Designing an antibody Fv against ribosomal protein uS15

This site asks a binder to cover nonpolar side chains on a mostly helical surface while satisfying the acidic and basic groups among them. Burying a charge strips away its water, a cost that needs repaying with a well-placed polar partner. The target is small ribosomal subunit protein uS15 from Trichodesmium erythraeum.

Target sequence: MALKQQRKQEIIGEYQTHETDTGSADVQVAMLTEKITKLSAHLRNNKQDYSSQRGLLKMIGKRKRLLTYIQKQNQERYKALITRLGIRG

Starting Fv: VH: EVQLVQSGAEVKKPGSSVKVSCKASGGTFKYYGVSWVRQAPGQGLEWMGAITQVNGRTNYAQKFQGRVTITADESTSTAYMELSSLRSEDTAVYYCARESLLTPALDYWGQGTLVTVSS VL: NFMLTQPHSVSESPGKTVTISCTRSSGIIDSGLFQWYQQRPGSAPTTVIYEGSKRPSGVPDRFSGSIDSSSNSASLTISGLKTEDEADYYCQSLDISSNTLIFGGGTKLTVL

A model of the two together, with the target as the first chain:
Amino acid sequence: MALKQQRKQEIIGEYQTHETDTGSADVQVAMLTEKITKLSAHLRNNKQDYSSQRGLLKMIGKRKRLLTYIQKQNQERYKALITRLGIRG
Amino acid sequence: EVQLVQSGAEVKKPGSSVKVSCKASGGTFKYYGVSWVRQAPGQGLEWMGAITQVNGRTNYAQKFQGRVTITADESTSTAYMELSSLRSEDTAVYYCARESLLTPALDYWGQGTLVTVSS
Amino acid sequence: NFMLTQPHSVSESPGKTVTISCTRSSGIIDSGLFQWYQQRPGSAPTTVIYEGSKRPSGVPDRFSGSIDSSSNSASLTISGLKTEDEADYYCQSLDISSNTLIFGGGTKLTVL
């Protein structure tokens, strides 16, 4: 019980510490893009890993929401970011 | 606090190559780009190119296309810039800078590396 | 690609206000893609304005940035000028079509 809660807090803390490094939406999109790429590569060789498939879909959705927010704020900055990260829009 | 520390000054002969390193410490580095900017004596800043570290994509100024290669090593938090076929006009201070991907702004700069090309 | 044009030099007395211009040659200037750097003699550049008007931590509020869409230009304004502000100043933006960074030619600020 206590170990399970401590593991959840450690996971949350890992995500939160990256936000203090400027906390910018571009860093979050870059992090998600790296994770999406790695998990997609994993799943090409592990097609029955349904837990990781659900995780991939959640990360894709979160990145899409962040990109939509960035685009609404400034279309040109959105174009710059997706070009650098190799994201097709 | 992020710091970028570059390799030391170099003296090169025309036609050779130089490879400058840029090591990051003190913060998150790999989710940023790294730009390389040079400055000839008494001249302004000239952007050479950049790497987006998470995917290894590079982009170079047209002037340097074919002569410049920018790489990064995640395990050492180090970026590299290699400039080939050196000429006397390549004598400059070479800076690395951490690049935010969205603006893009160069928010932390290395101390600079003097490269002198002389016969 | 576009060019960013700055005056070669500007000068002003301590305590006064100076404005350094940066004009984009073609296409529409975008404040979200626009930065200013200060370079003191013998030192690496440092950011004084990013995203058109934002100041990094540690940059005094007497430094300000603005965009004028009608002249397609950006301005760096330094009020309450101090001798320590004597430096070269560079504007920088992104050429989205080529995904390349463009620097202005630089402006030498002299504080007399």

All structures and outcomes here are model predictions, and none comes from an experiment. Numbering runs sequentially along each chain, without an antibody numbering scheme. Binder residues are marked heavy-chain or light-chain.

1. The first design is heavy-chain R57K+T103S+A105Y. In the starting Fv, the CDR-H2 arginine rests against target G86, while in CDR-H3 the threonine grazes target R77 and the alanine has no steady partner. Swapping in these mutations probably weakens predicted binding, so the start remains the running best. The lysine hydrogen-bonds to the backbone of target T83, the serine lies against target R77, and the tyrosine finds no partner. These contacts do not single out a cause.

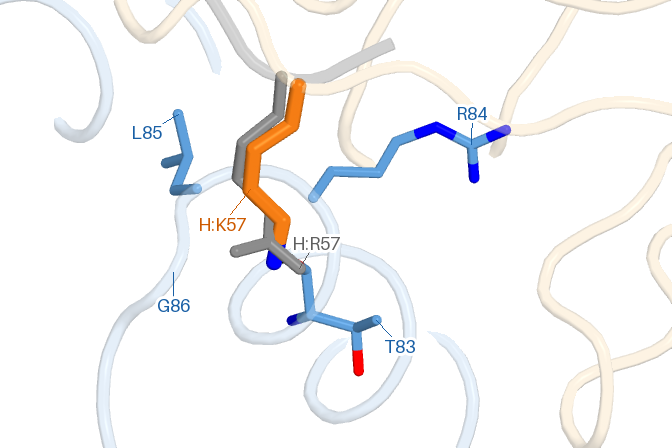
Heavy-chain R57K beside target T83, R84, L85 and G86, with the old side chain gray, the new one orange and target residues blue. Here and below, any dashes link polar atoms that lie close in one sampled model; the text counts only contacts that most of the models share.

2. Next is heavy-chain T103S + light-chain I96V. The threonine only brushes target R77, and the CDR-L3 isoleucine sits against target E76 and K79. Predicted target engagement improves, and the pair is carried forward. The serine makes no lasting contact, while the valine keeps only target K79. Each mutation trims a carbon, which may help the loops settle, but neither can take the credit alone.

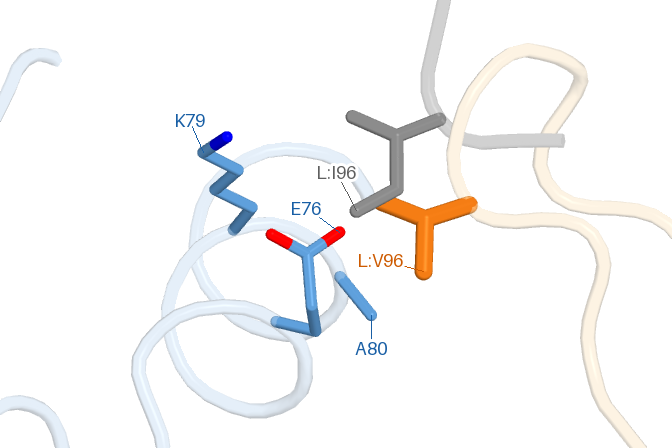
Light-chain I96V with target E76, K79 and A80.

3. Heavy-chain L101I changes a CDR-H3 leucine that lies against target L81 and L85 and hydrogen-bonds through its backbone to target D26. Computed affinity decreases relative to the running best, so the leucine stays. The isoleucine touches target L81 and R84 but lacks the backbone bond, and neighboring heavy-chain L102 leaves target L81. Isoleucine branches closer to the main chain, which may disturb this loop's fit despite its similar hydrophobicity.

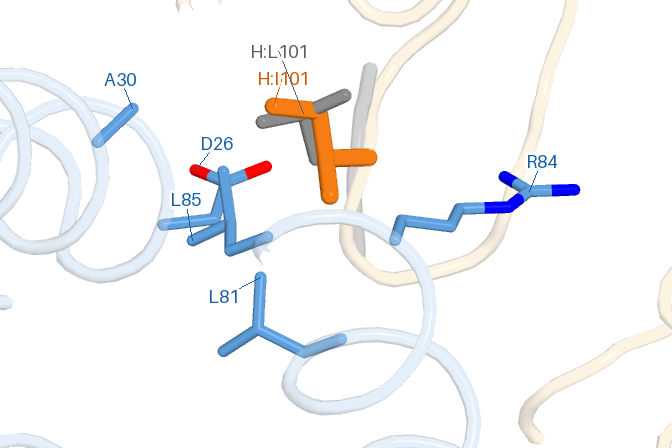
Heavy-chain L101I among target D26, A30, L81, R84 and L85.

4. This design is heavy-chain A105Y + light-chain D30N+S31K. Of the old residues, only the CDR-L1 aspartate has a steady contact, a hydrogen bond to target N74. The variant is predicted to bind about as well as the running best and is not kept. The asparagine bonds to target N74 and E76, the tyrosine and lysine stay unengaged, and light-chain V96 loses target K79. An amide should suit a nearby glutamate better than a carboxylate does, but gains and losses may cancel.

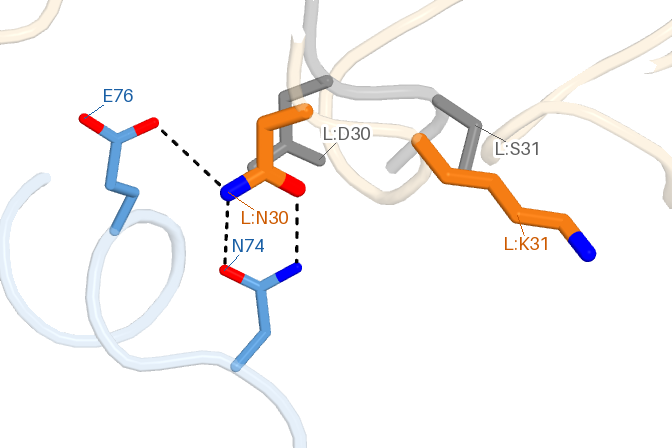
Light-chain D30N+S31K near target N74 and E76.

5. Heavy-chain Y32W+E99W replaces a CDR-H1 tyrosine that bonds to target D21 and touches V27, along with a CDR-H3 glutamate salt-bridged to target R84. Placed in the running best, the pair leaves modelled binding about where it was and is set aside. Heavy-chain W32 has no stable contact, whereas heavy-chain W99 lies against target R84 and bonds to it through the backbone. Heavy-chain T52 and S100 also gain bonds to that arginine, perhaps offsetting the lost salt bridge.

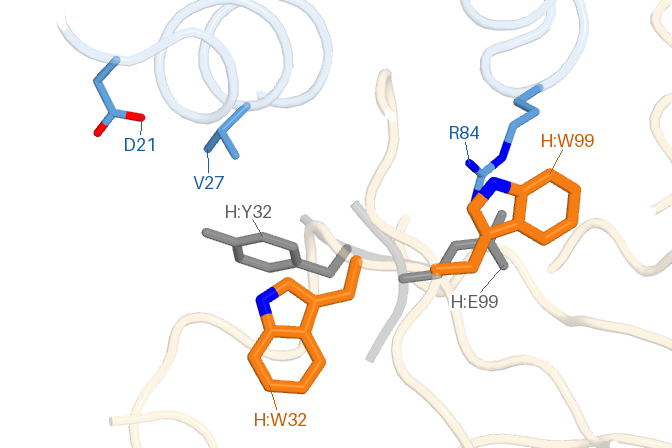
Heavy-chain Y32W+E99W with target D21, V27 and R84.

6. Light-chain L33Q+P56Y alters a CDR-L1 leucine resting on target R77 and a CDR-L2 proline with no regular contact. The swap is predicted to leave a far weaker binder, so the running best stands. The glutamine still touches target R77 and the tyrosine is unengaged, but the pose shifts: heavy-chain K30 reaches target E14, while heavy-chain contacts with target L81, L85 and G86 are lost. Leucine may suit the arginine's hydrocarbon stem better than polar glutamine does, though the mutations are not separated here.

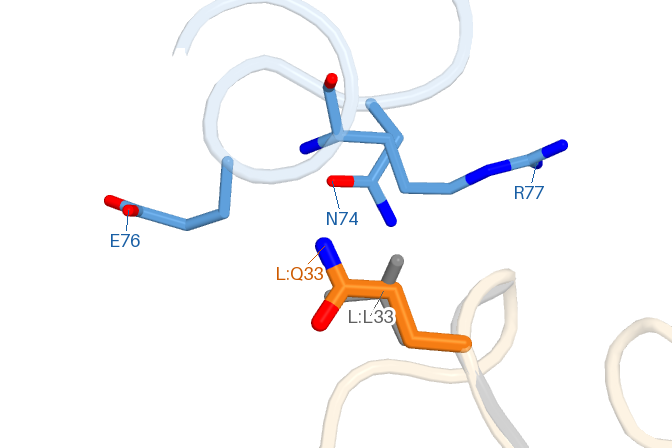
Light-chain L33Q with target N74, E76 and R77, the old binder overlaid on the new pose.

7. Light-chain Y50S shrinks a framework residue that has no persistent contact with the target. Predicted engagement is comparable to the running best, which is retained. The serine makes no steady contact either, although the backbones of heavy-chain L101 and light-chain G32 gain bonds to target R84 and R77, respectively. The ring appears dispensable in this background.

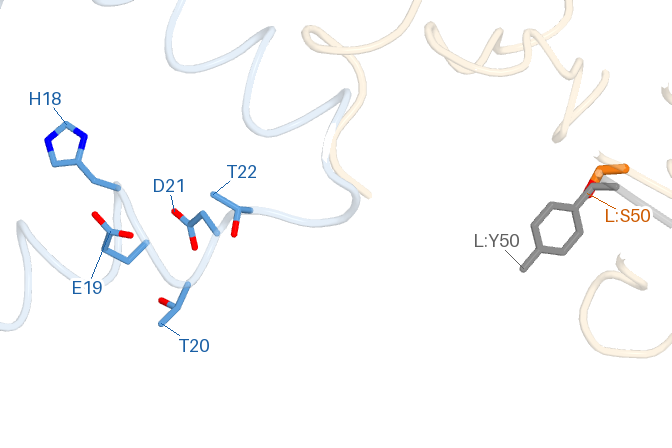
Light-chain Y50S and target H18, E19, T20, D21 and T22.

8. Now take heavy-chain Y32R+E99W + light-chain Y50S. The heavy-chain tyrosine contacts target D21 and V27, the glutamate pairs with target R84, and the light-chain tyrosine has no steady partner. Computed affinity falls far below the running best, and the design is dropped. The Fv cannot be placed reliably, so there are no new contacts to interpret. The arginine is a suspect because the other mutations were tolerated earlier, but the combination could also be responsible.

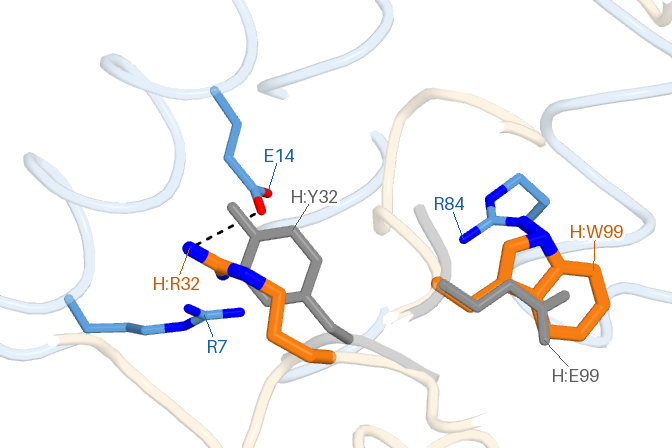
Heavy-chain Y32R+E99W with target R7, E14 and R84, the old binder superimposed on the new pose.

9. Heavy-chain R57N + light-chain P56Y replaces the arginine lying against target G86 and the unengaged CDR-L2 proline. This variant is expected to bind about equally well, so the running best is unchanged. The asparagine bonds to the backbone of target R84, and the tyrosine meets target T20 and T22, bonding to the former's backbone. Heavy-chain L102 loses target R77 and L81, possibly cancelling those gains. Tolerance of the tyrosine here casts suspicion on light-chain L33Q in design 6.

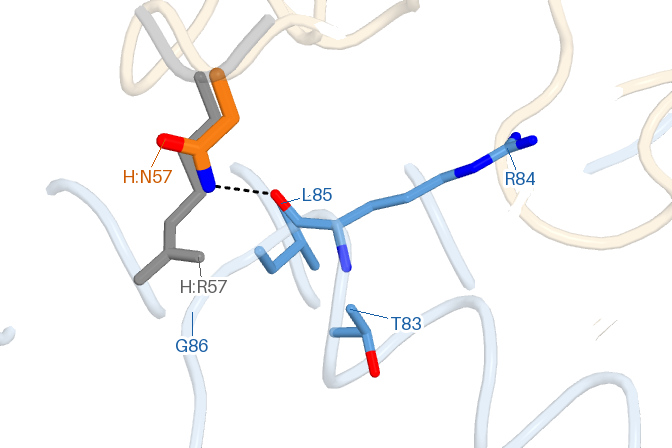
Heavy-chain R57N beside target T83, R84, L85 and G86.

10. In heavy-chain V34A+R57K + light-chain D30N, the old valine has no steady target contact, the arginine touches target G86, and the aspartate bonds to target N74. Together the mutations shift predicted binding slightly for the better, and all join the running best. The lysine bonds to the backbone of target T83, the asparagine keeps target N74, and the alanine remains unengaged. A lysine could suit the exposed carbonyls at a helix end, but it also appears in design 1, so any benefit seems to depend on context.

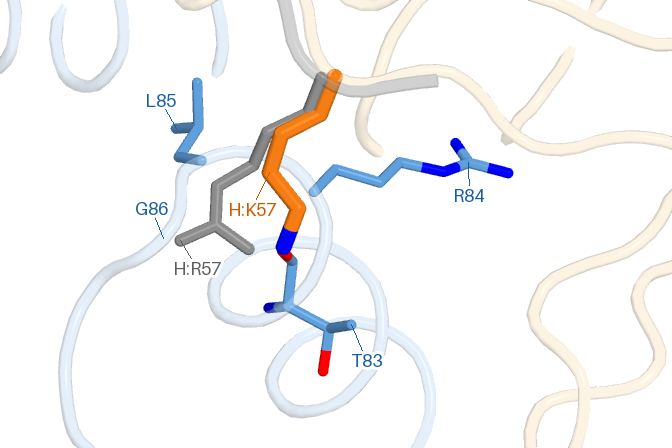
Heavy-chain R57K with target T83 through G86.

11. Heavy-chain Y31M+A105N changes an unengaged alanine and a CDR-H1 tyrosine that covers target A30, M31 and E34 while hydrogen-bonding to that glutamate. Swapping these in gives a weaker predicted binder, and neither is kept. The methionine touches target Y15, V27, A30 and M31 but not E34, and the asparagine finds no partner. Nonpolar contact may be a poor substitute for the tyrosine's hydrogen bond.

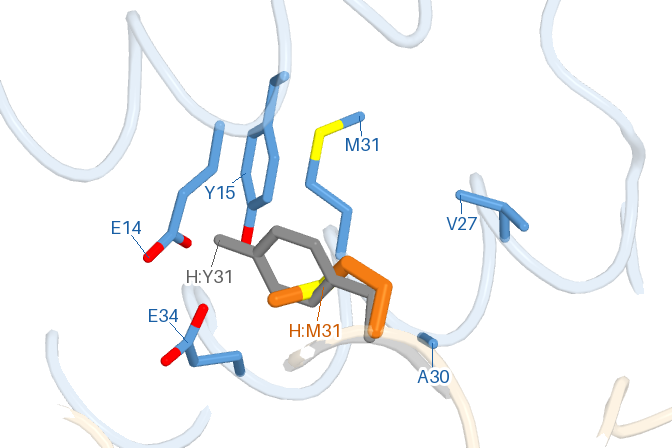
Heavy-chain Y31M with target E14, Y15, V27, A30, M31 and E34, the old binder overlaid on the new pose.

12. Heavy-chain T52I+S100N+L101I replaces a threonine that skims target R84 and L85, a serine that skims target D26 and R84, and the leucine that touches target L81 and L85 and makes backbone bonds to D26 and R84. Modelled engagement is reduced, so the running best holds. Both isoleucines contact target R84 and the asparagine bonds to target D26. Heavy-chain I101 keeps its backbone bonds, but heavy-chain L102 loses its bond to target D26, and heavy-chain N55 its bond to target L85. As in design 3, the isoleucine may strain the backbone's hold on the aspartate, although here it is not isolated.

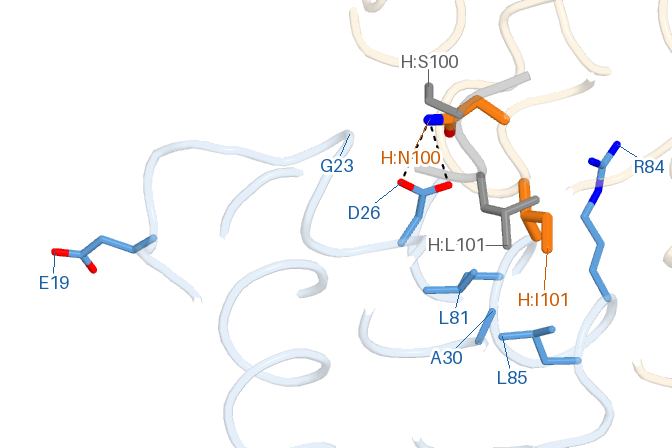
Heavy-chain S100N+L101I among target E19, G23, D26, A30, L81, R84 and L85.

13. Heavy-chain Y31L+Y108H removes the tyrosine over target A30, M31 and E34, plus a CDR-H3 tyrosine with no steady contact. Predicted affinity decreases relative to the running best, and the pair is discarded. The leucine retains target A30 and M31 but loses E34, while the histidine stays unengaged. This echoes design 11 and suggests that reaching the glutamate matters, although both designs carry a second mutation.

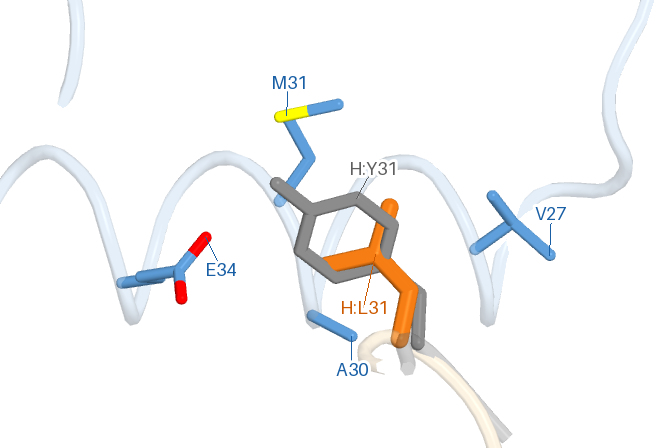
Heavy-chain Y31L with target V27, A30, M31 and E34.

14. Heavy-chain P104A replaces a CDR-H3 proline that leans on target R84. The variant is predicted to bind better and becomes the running best. The alanine hardly reaches the arginine, but heavy-chain S100 now bonds to target D26 and, through its backbone, to target R84. Heavy-chain Y31 adds target V27, while some packing is lost, including heavy-chain L101 against target L81. Removing the proline ring plausibly lets the loop align its polar groups better.

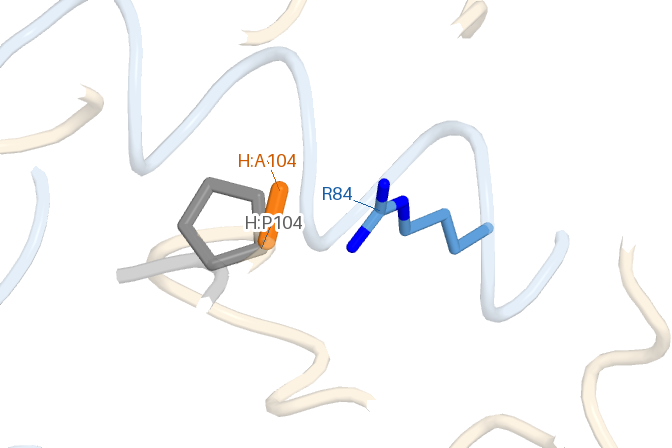
Heavy-chain P104A beside target R84.

The overall best is design 14, which carries heavy-chain V34A+R57K+T103S+P104A and light-chain D30N+I96V. Its interface is modelled with confidence, and its predicted binding is far better than the start's.

Final Fv: VH: EVQLVQSGAEVKKPGSSVKVSCKASGGTFKYYGASWVRQAPGQGLEWMGAITQVNGKTNYAQKFQGRVTITADESTSTAYMELSSLRSEDTAVYYCARESLLSAALDYWGQGTLVTVSS VL: NFMLTQPHSVSESPGKTVTISCTRSSGIINSGLFQWYQQRPGSAPTTVIYEGSKRPSGVPDRFSGSIDSSSNSASLTISGLKTEDEADYYCQSLDVSSNTLIFGGGTKLTVL

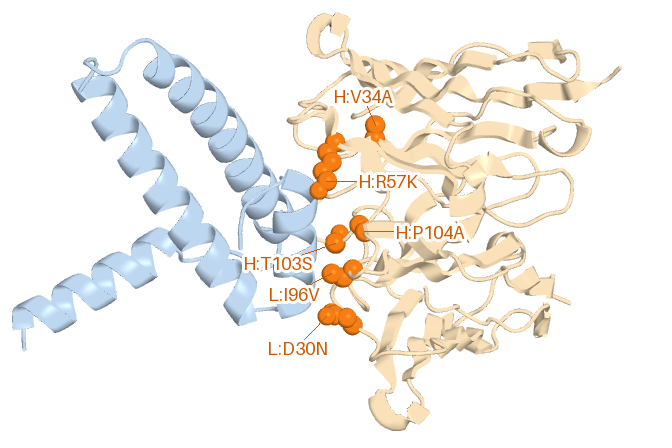
The whole final complex, with the target pale blue, the binder pale orange and side chains that differ from the start as orange spheres.

The predictions favor a CDR-H3 whose backbone can hydrogen-bond to target D26 and R84, with leucines at heavy-chain 101 and 102 covering the patch around target R77, L81 and L85. Alanine is preferred to proline at heavy-chain 104. Smaller residues at heavy-chain 103 and light-chain 96 help as a pair. Heavy-chain E99 supplies a countercharge for target R84, though tryptophan is tolerated there in one combination.

Around that center, they favor tyrosine at heavy-chain 31, which combines nonpolar cover with a bond to target E34, and probably leucine at light-chain 33 against target R77. Polar side chains at heavy-chain 55 and 57 meet the backbone of target T83 to L85. Heavy-chain K30 and light-chain E51 form salt bridges to target E34 and R77, respectively, but neither is varied here.

The clearest thing to avoid is isoleucine at heavy-chain 101. Methionine or leucine at heavy-chain 31, arginine at heavy-chain 32 and glutamine at light-chain 33 are also suspect, though seen only in combinations. Extra contacts toward target T20 to T22 come with no predicted gain, so the models favor refining the central fit over widening the footprint.